Designing a nanobody against Integrase regulator R

A phenylalanine in a loop of Integrase regulator R, from Pseudomonas, is the landmark of the site considered here. The site also takes in neighboring strands and a little helix, and the binder is a 126-residue nanobody.

Target sequence, possibly one domain of the protein: MAQLMGTQAAIMALPPLSLLGIRLVLQNTGAGTTFLRWRTQDFSRMGALVWERLMRNPRLPPDLRTALFQLECNRIALNLQMSVLHSLQRQALDCSHKMANAEGVLRQSPSGTETSP

Starting nanobody: QVQLVESGGGLVQAGDSLRLSCAASGRTSDNYDMGWFRQALGKEREFVAVIFVAQGETYYTDSVKGRFTISRDNAKNTVYLQMNSLKPEDTAVYYCARLRGEDDINLKAPRGYDYWGQGTQVTVSS

The predicted pose of the binder on its target:
């Protein structure tokens, strides 16, 4: 996953795409998830509107428009996959925590109810 | 749940250097992308610098470019602002802040950031 996301950012950083004044970057979130995100090269704006504004430019060459569309599709798909993986990881950790707590309750039960494996 | 605590502020003379630190408490939220803002008396908070930790990329407002350096120690979960060649105009309360993960933000505006420290005073005498 991280290598595929890095590849999208690298493609955007190469000529002729790099000349369009926007970049595709990796951003770390507070939840430990990494996302692909559009950013202006001058660091003024981030978000999908950065991409949309460029796509609405009538002077954008057709080949570059197609490449930018593909990059946006890849960004959406990879970000969704990262979000699903993060949710699965969080749920697995929560399950492990609940099982450990339940085991702790069993181990502290009155002697008449304690069981050995 | 993240709390940010700035430190390293103080009173210095023009031309001096000072290093600010921003420590994040709450160990479950490592490796945030972070920025520094400052607020002079009677003015609004203004953007100073931002760091994107995944690629190590940095950006600075024009008035501090070449004098200030933002950096991060990932092991300590701490972001630094090295301030060299300080001027009286740099006098302000300095805040660190976490960059929002939400779409469509202005990186140079306070609304682009969702957790803020309490601030540390930097005073540069002439």

Every structure and outcome here is a computed prediction, and none comes from an assay. Residues are numbered sequentially along each chain, without an antibody numbering scheme. Changes are always in the binder, and each candidate is built on and compared with the best design so far.

What does I105L, in CDR3, do to the starting design?

Prediction: The candidate is about level by the score, so the change is not kept. Ile105 rests against target Arg37 and Met46 and shares a backbone hydrogen bond with Met46. Leucine, which branches farther from the backbone, keeps both Met46 interactions but leaves Arg37. Binder Leu107 also loses its backbone bond to target Ser44.

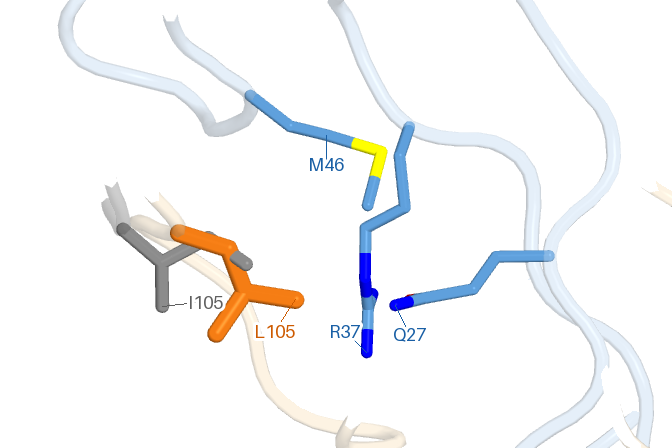
I105L near target Gln27, Arg37 and Met46, with the old side chain gray, the new one orange and target residues blue. Here and below, any dashes link polar atoms that lie close in one sampled model; a bond that most other predictions lack is treated as absent in the text.

How do E102T and K108R, both in CDR3, fare together?

Prediction: The pair is predicted to stabilize the complex, and both changes are carried forward. Lys108 only brushes target Asp42, Phe43 and Ser44, whereas Arg108 hydrogen-bonds to the backbone of the first two and lies against Ser44. Position 102 remains marginal, grazing target Arg37 as glutamate, and Gln27 too as threonine. Arginine's broad hydrogen-bonding tip plausibly suits the loop, though neither change is tested alone.

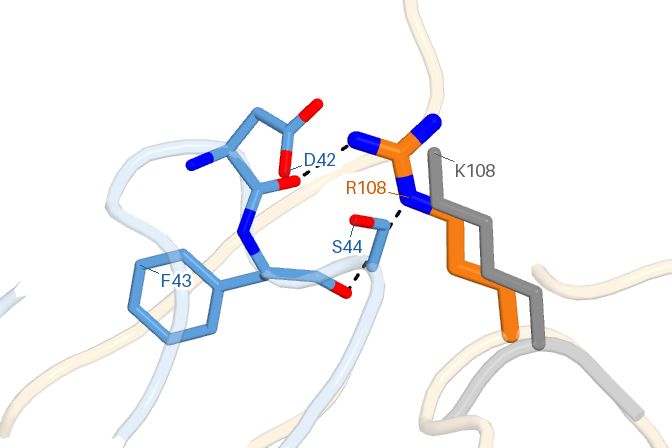
K108R beside target Asp42, Phe43 and Ser44.

What follows from D33N in CDR1 with I105D in CDR3?

Prediction: This candidate is far inferior by the score and is dropped. Beforehand, Asp33 lightly touches target Gln27 and Asn28, and Ile105 bonds to target Met46 through its backbone. The variant cannot be placed reliably, so its contacts are unknown. A carboxylate beside nonpolar Met46 may be costly, but D33N could also contribute.

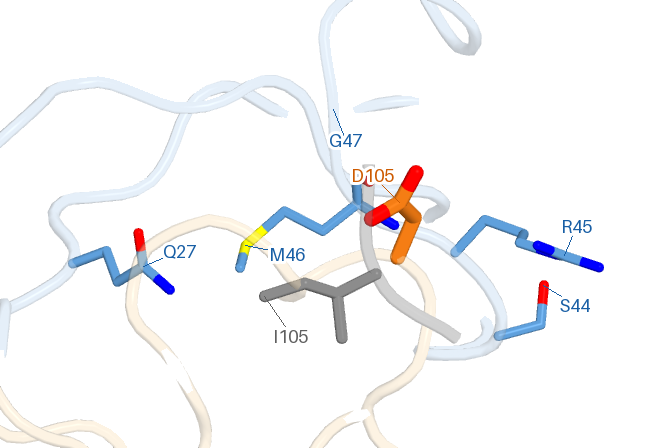
I105D, with the variant laid onto the earlier pose, near target Gln27 and Ser44 through Gly47.

What does I105L do with Thr102 and Arg108 present?

Prediction: It is computed to be favorable and joins the best design so far. In this background Ile105 offers target Met46 only the backbone bond, while leucine adds nonpolar packing. Binder Tyr59 gains a bond to the backbone of target Asp42, though binder Asp104 loses those to target Ala48 and Leu49. Leucine may help now because it restores packing that isoleucine still supplies in the starting design.

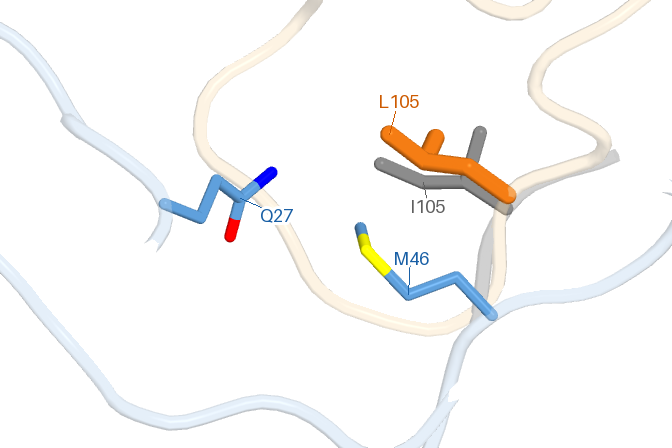
I105L beside target Gln27 and Met46.

What is the effect of N106D, in CDR3?

Prediction: The candidate is superior by the score, and Asp106 is kept. Asn106 skims target Phe43 and Ser44, and aspartate just as lightly meets Ser44 and Arg45. Its charge may suit Arg45, although no salt bridge appears. The clearer gains are nearby, where binder Asp104 again engages target Ala48 and Leu49, and binder Leu107 bonds to the backbone of target Ser44. The benefit may therefore be indirect.

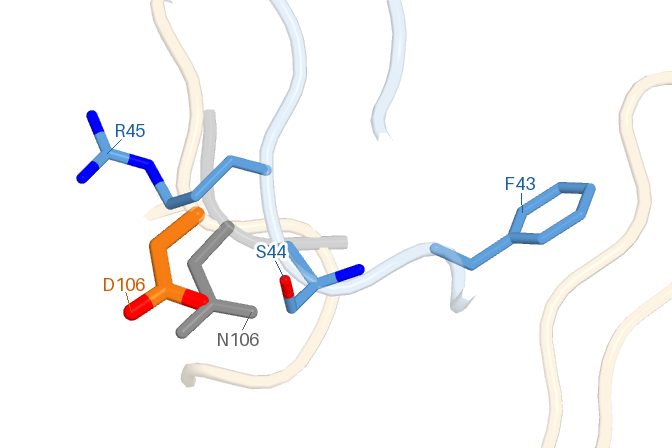
N106D near target Phe43, Ser44 and Arg45.

How does CDR3 respond to D103E with D104P?

Prediction: The pair is computed to be strongly unfavorable and is set aside. Asp103 lies against target Arg37 and Gly47, Asp104 meets target Met46 and Leu49, and both bond to the Ala48 backbone. Afterward, Glu103 only grazes target Phe35, Arg37 and Ser83, while Pro104 sits against Phe35 and Asn79. Proline lacks a backbone NH and glutamate is longer than aspartate, so either could upset this close fit.

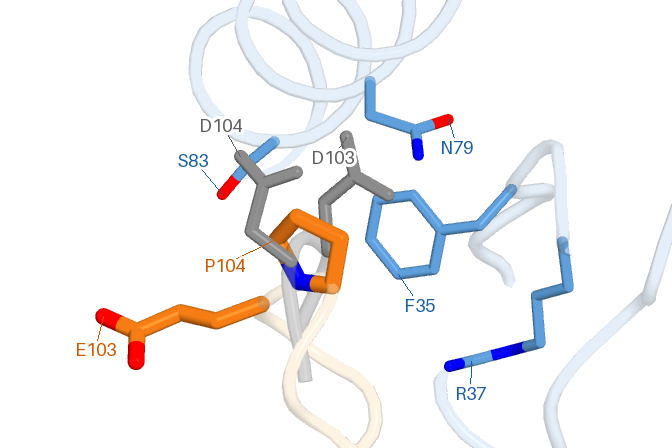
D104P and D103E, with the old binder laid onto the new pose, near target Phe35, Arg37, Asn79 and Ser83.

What happens when G101N adds a side chain in CDR3?

Prediction: It is predicted to destabilize the complex greatly, so glycine stays. Gly101 bonds through its backbone to target Arg37. Asparagine also bonds to Arg37 and reaches target Thr29, and binder Asp103 gains a salt bridge to Arg37. However, binder Thr102 loses its backbone bond to target Gln27, and binder Tyr59 its bond to target Asp42. Glycine's small size or flexibility may let these neighbors settle properly.

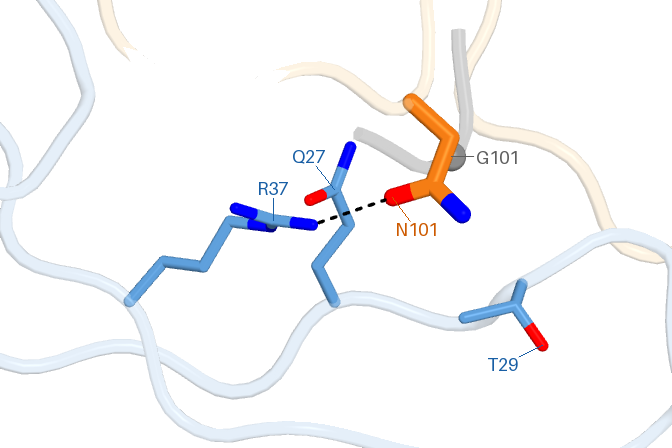
G101N among target Gln27, Thr29 and Arg37.

What comes of pairing R100V and D103P in CDR3?

Prediction: By the score the result is far inferior, and neither change is kept. Arg100 ordinarily makes a backbone bond to target Gln27, while Asp103 engages target Arg37, Gly47 and Ala48. No dependable arrangement emerges for the variant. Valine and proline both restrict the backbone and remove a charge, which might distort the loop.

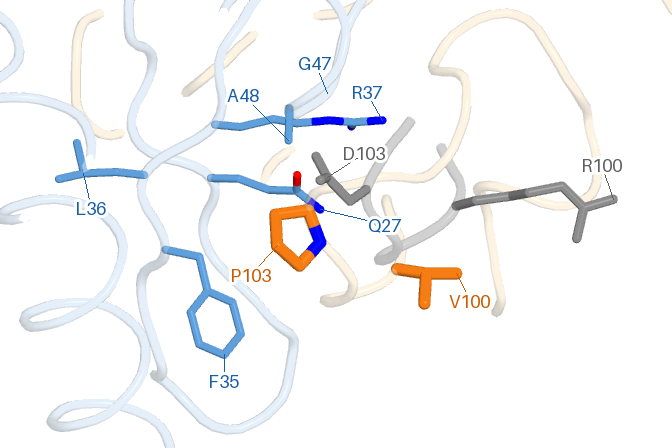
D103P and R100V near target Gln27, Phe35, Leu36, Arg37, Gly47 and Ala48.

How does Y59K, in CDR2, compare?

Prediction: The change is computed to be highly unfavorable, so tyrosine remains. Tyr59 lies against target Asp42 and Phe43 and hydrogen-bonds to the Asp42 backbone. Lysine retains only the Phe43 contact and forms no salt bridge with Asp42. This spot appears to suit a ring with a polar tip better than a flexible positive charge.

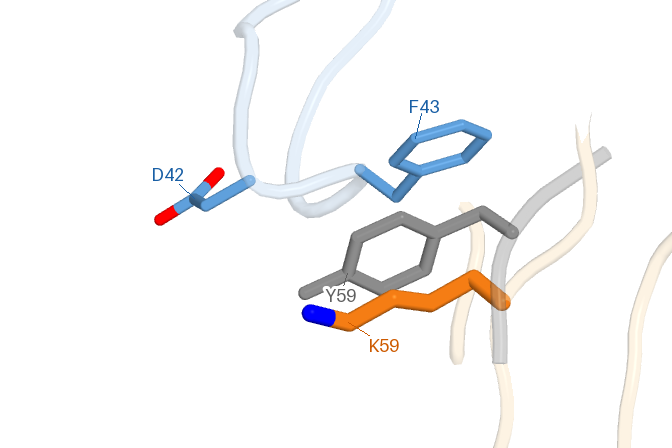
Y59K beside target Asp42 and Phe43.

What do E57Y in CDR2 and L107F in CDR3 do together?

Prediction: They are predicted to destabilize the complex severely and are discarded. Glu57 forms a salt bridge with target Arg39, and Leu107 nestles against target Phe43, Arg45 and Met46. The variant's position is too uncertain to read contacts from. Tyrosine cannot supply the negative charge, and phenylalanine may crowd the loop, but these effects cannot be separated.

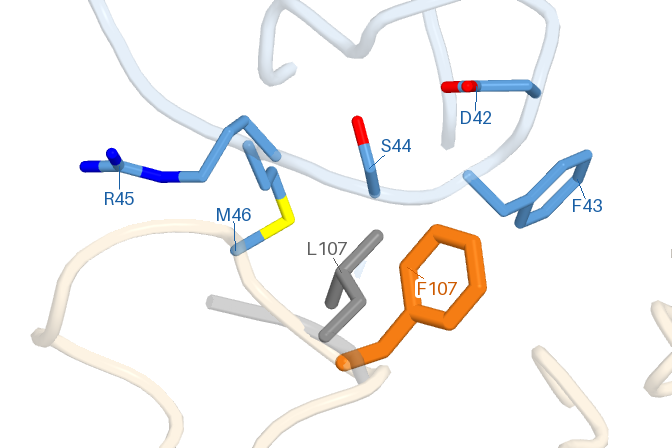
L107F, with the variant laid onto the earlier pose, near target Asp42 through Met46.

What is the outcome of T102I with L105M, both in CDR3?

Prediction: The combination is far inferior by the score and goes no further. Thr102 makes a backbone bond to target Gln27, and Leu105 both touches and bonds to target Met46. The variant finds no trustworthy placement. Isoleucine removes a hydroxyl and methionine is more flexible than leucine, yet the contacts do not explain so large a drop.

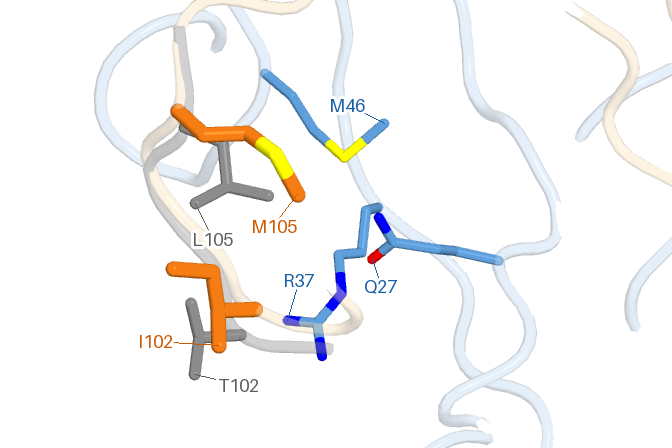
L105M and T102I near target Gln27, Arg37 and Met46.

And if T102I is combined with F52Y in CDR2?

Prediction: This pair is computed to be very unfavorable and is not adopted. Phe52 spans target Val25, Gln27, Phe43 and Met46, whereas tyrosine keeps only the last two. Ile102 merely brushes target Gln27 and Arg37, without threonine's backbone bond. The tyrosine hydroxyl may fit poorly on this largely nonpolar patch. Both candidates containing T102I fall sharply, which casts suspicion on it without isolating it.

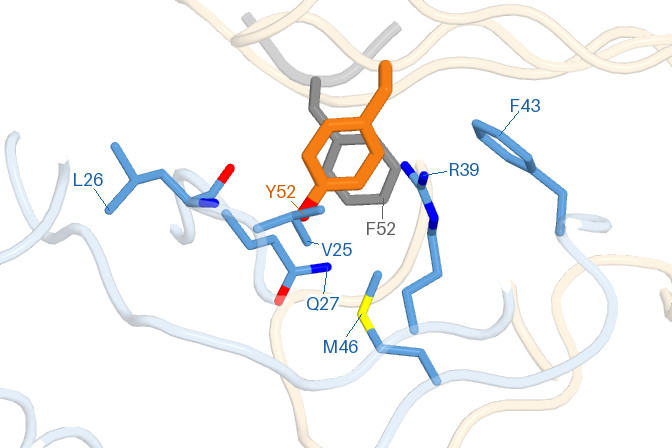
F52Y among target Val25, Leu26, Gln27, Arg39, Phe43 and Met46.

What results from Q55K in CDR2 with D103Y in CDR3?

Prediction: A large destabilization is predicted, and the best design so far is unchanged. Gln55 rests on target Leu26, but lysine holds no lasting contact. Tyr103 gives up aspartate's interactions with target Arg37, Gly47 and Ala48 and only skims Phe35 and Ser83. The binder also sits differently. Every replacement of Asp103 tried fares badly, suggesting a need for a short acidic residue, though each comes with a second change.

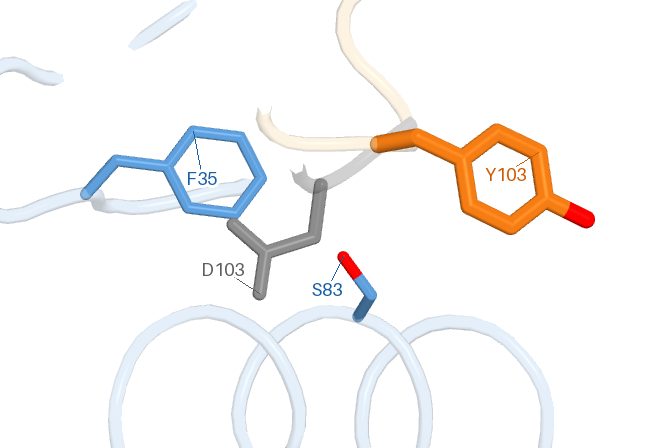
D103Y, with the old binder laid onto the new pose, near target Phe35 and Ser83.

How do Y59W in CDR2 and L107Y in CDR3 fare?

Prediction: The candidate is inferior by the score, by a wide margin, and is left behind. Tyr59 and Leu107 both touch target Phe43, and they bond to the backbone at target Asp42 and Ser44, respectively. With larger side chains at both positions, no convincing complex is modelled. Crowding around Phe43 is a plausible cause and would also fit the candidate containing L107F.

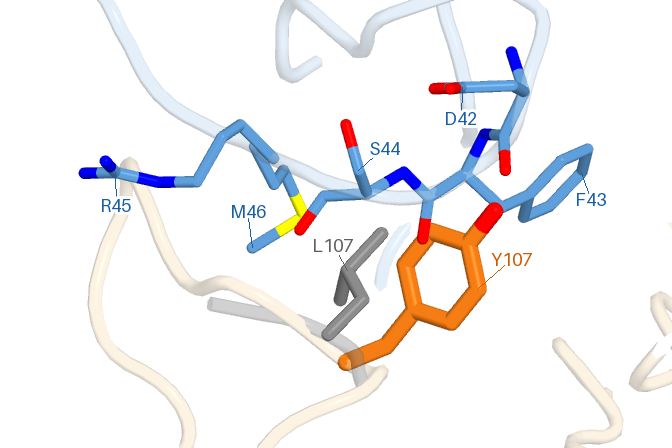
L107Y, with the variant laid onto the earlier pose, near target Asp42 through Met46.

What do Y32F and D33L do in CDR1?

Prediction: Together they are computed to be deeply unfavorable, so both original residues stay. Tyr32 lies against target Gly30, while Asp33 touches target Asn28 and bonds to its backbone. Where the variant would sit is unresolved. Both changes remove polar groups, and leucine's side chain cannot hydrogen-bond, which may matter beside this strand.

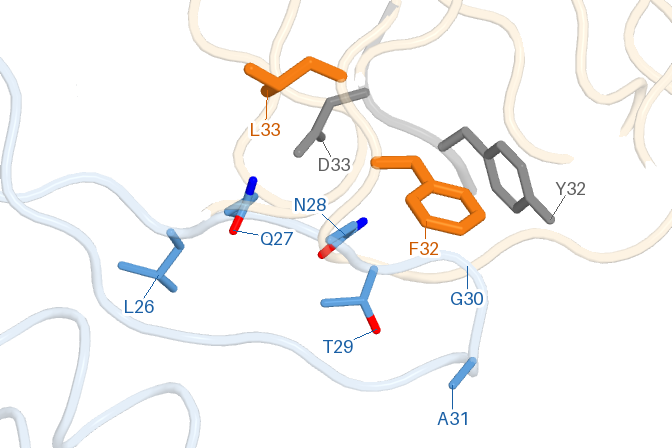
D33L and Y32F, with the variant laid onto the earlier pose, near target Leu26 through Ala31.

What does V53I do in CDR2?

Prediction: It is predicted to destabilize the complex, and valine is retained. Either residue makes only glancing contact with target Asn28. With isoleucine, however, binder Asp33 loses its hold on Asn28 and binder Phe52 leaves target Val25, despite some new contacts around target Arg39 and Phe43. The extra bulk may nudge these neighbors out of place.

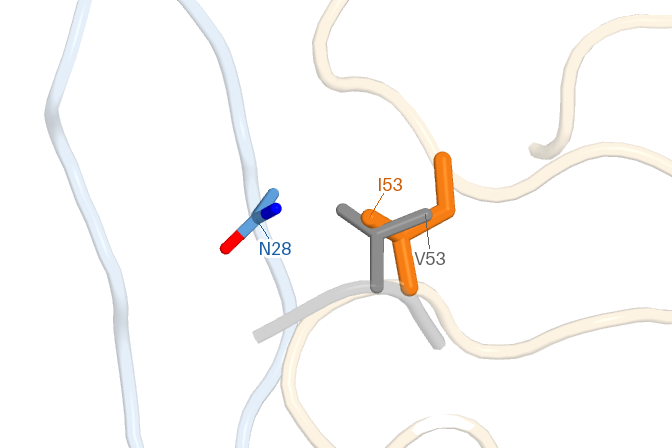
V53I beside target Asn28.

The best design overall carries E102T, I105L, N106D and K108R. It is far superior to the start by the score, and its predicted interface is moderately confident.

Final nanobody: QVQLVESGGGLVQAGDSLRLSCAASGRTSDNYDMGWFRQALGKEREFVAVIFVAQGETYYTDSVKGRFTISRDNAKNTVYLQMNSLKPEDTAVYYCARLRGTDDLDLRAPRGYDYWGQGTQVTVSS

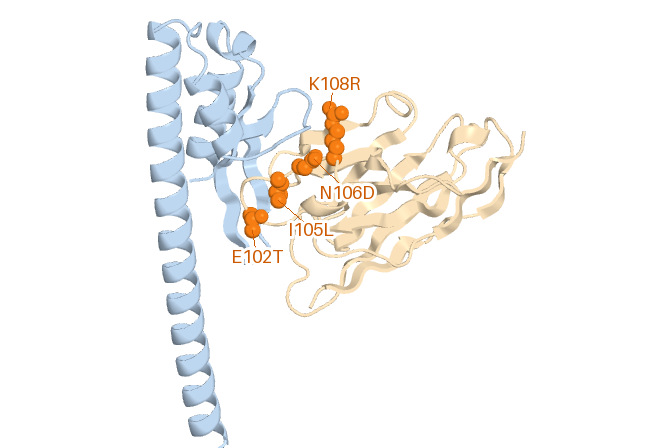
The whole final complex, with the target pale blue, the binder pale orange and side chains that differ from the start as orange spheres.

The predictions favor a binder that surrounds target Phe43 and Met46 with well-sized nonpolar side chains, here Phe52, Leu105 and Leu107. They favor Tyr59 and Arg108 as hydrogen-bonding partners for the target's Asp42 backbone, with Arg108 also forming a salt bridge to its side chain. Acidic residues appear to suit the surroundings: binder Glu57 pairs with target Arg39, Asp103 and Asp104 bond to the backbone of target Ala48, and Asp106 sits near target Arg45. Along the target's strands, binder Arg100, Gly101 and Thr102 use their backbones to reach Gln27 and Arg37, while binder Asp33 holds Asn28.

The clearest things to avoid, each computed as a single change, are lysine at binder position 59, asparagine in place of Gly101 and extra bulk at 53. Paired changes also argue, less firmly, against prolines at 103 and 104, aromatic rings at 107, isoleucine at 102 and the loss of the acidic side chains at 33, 57 and 103.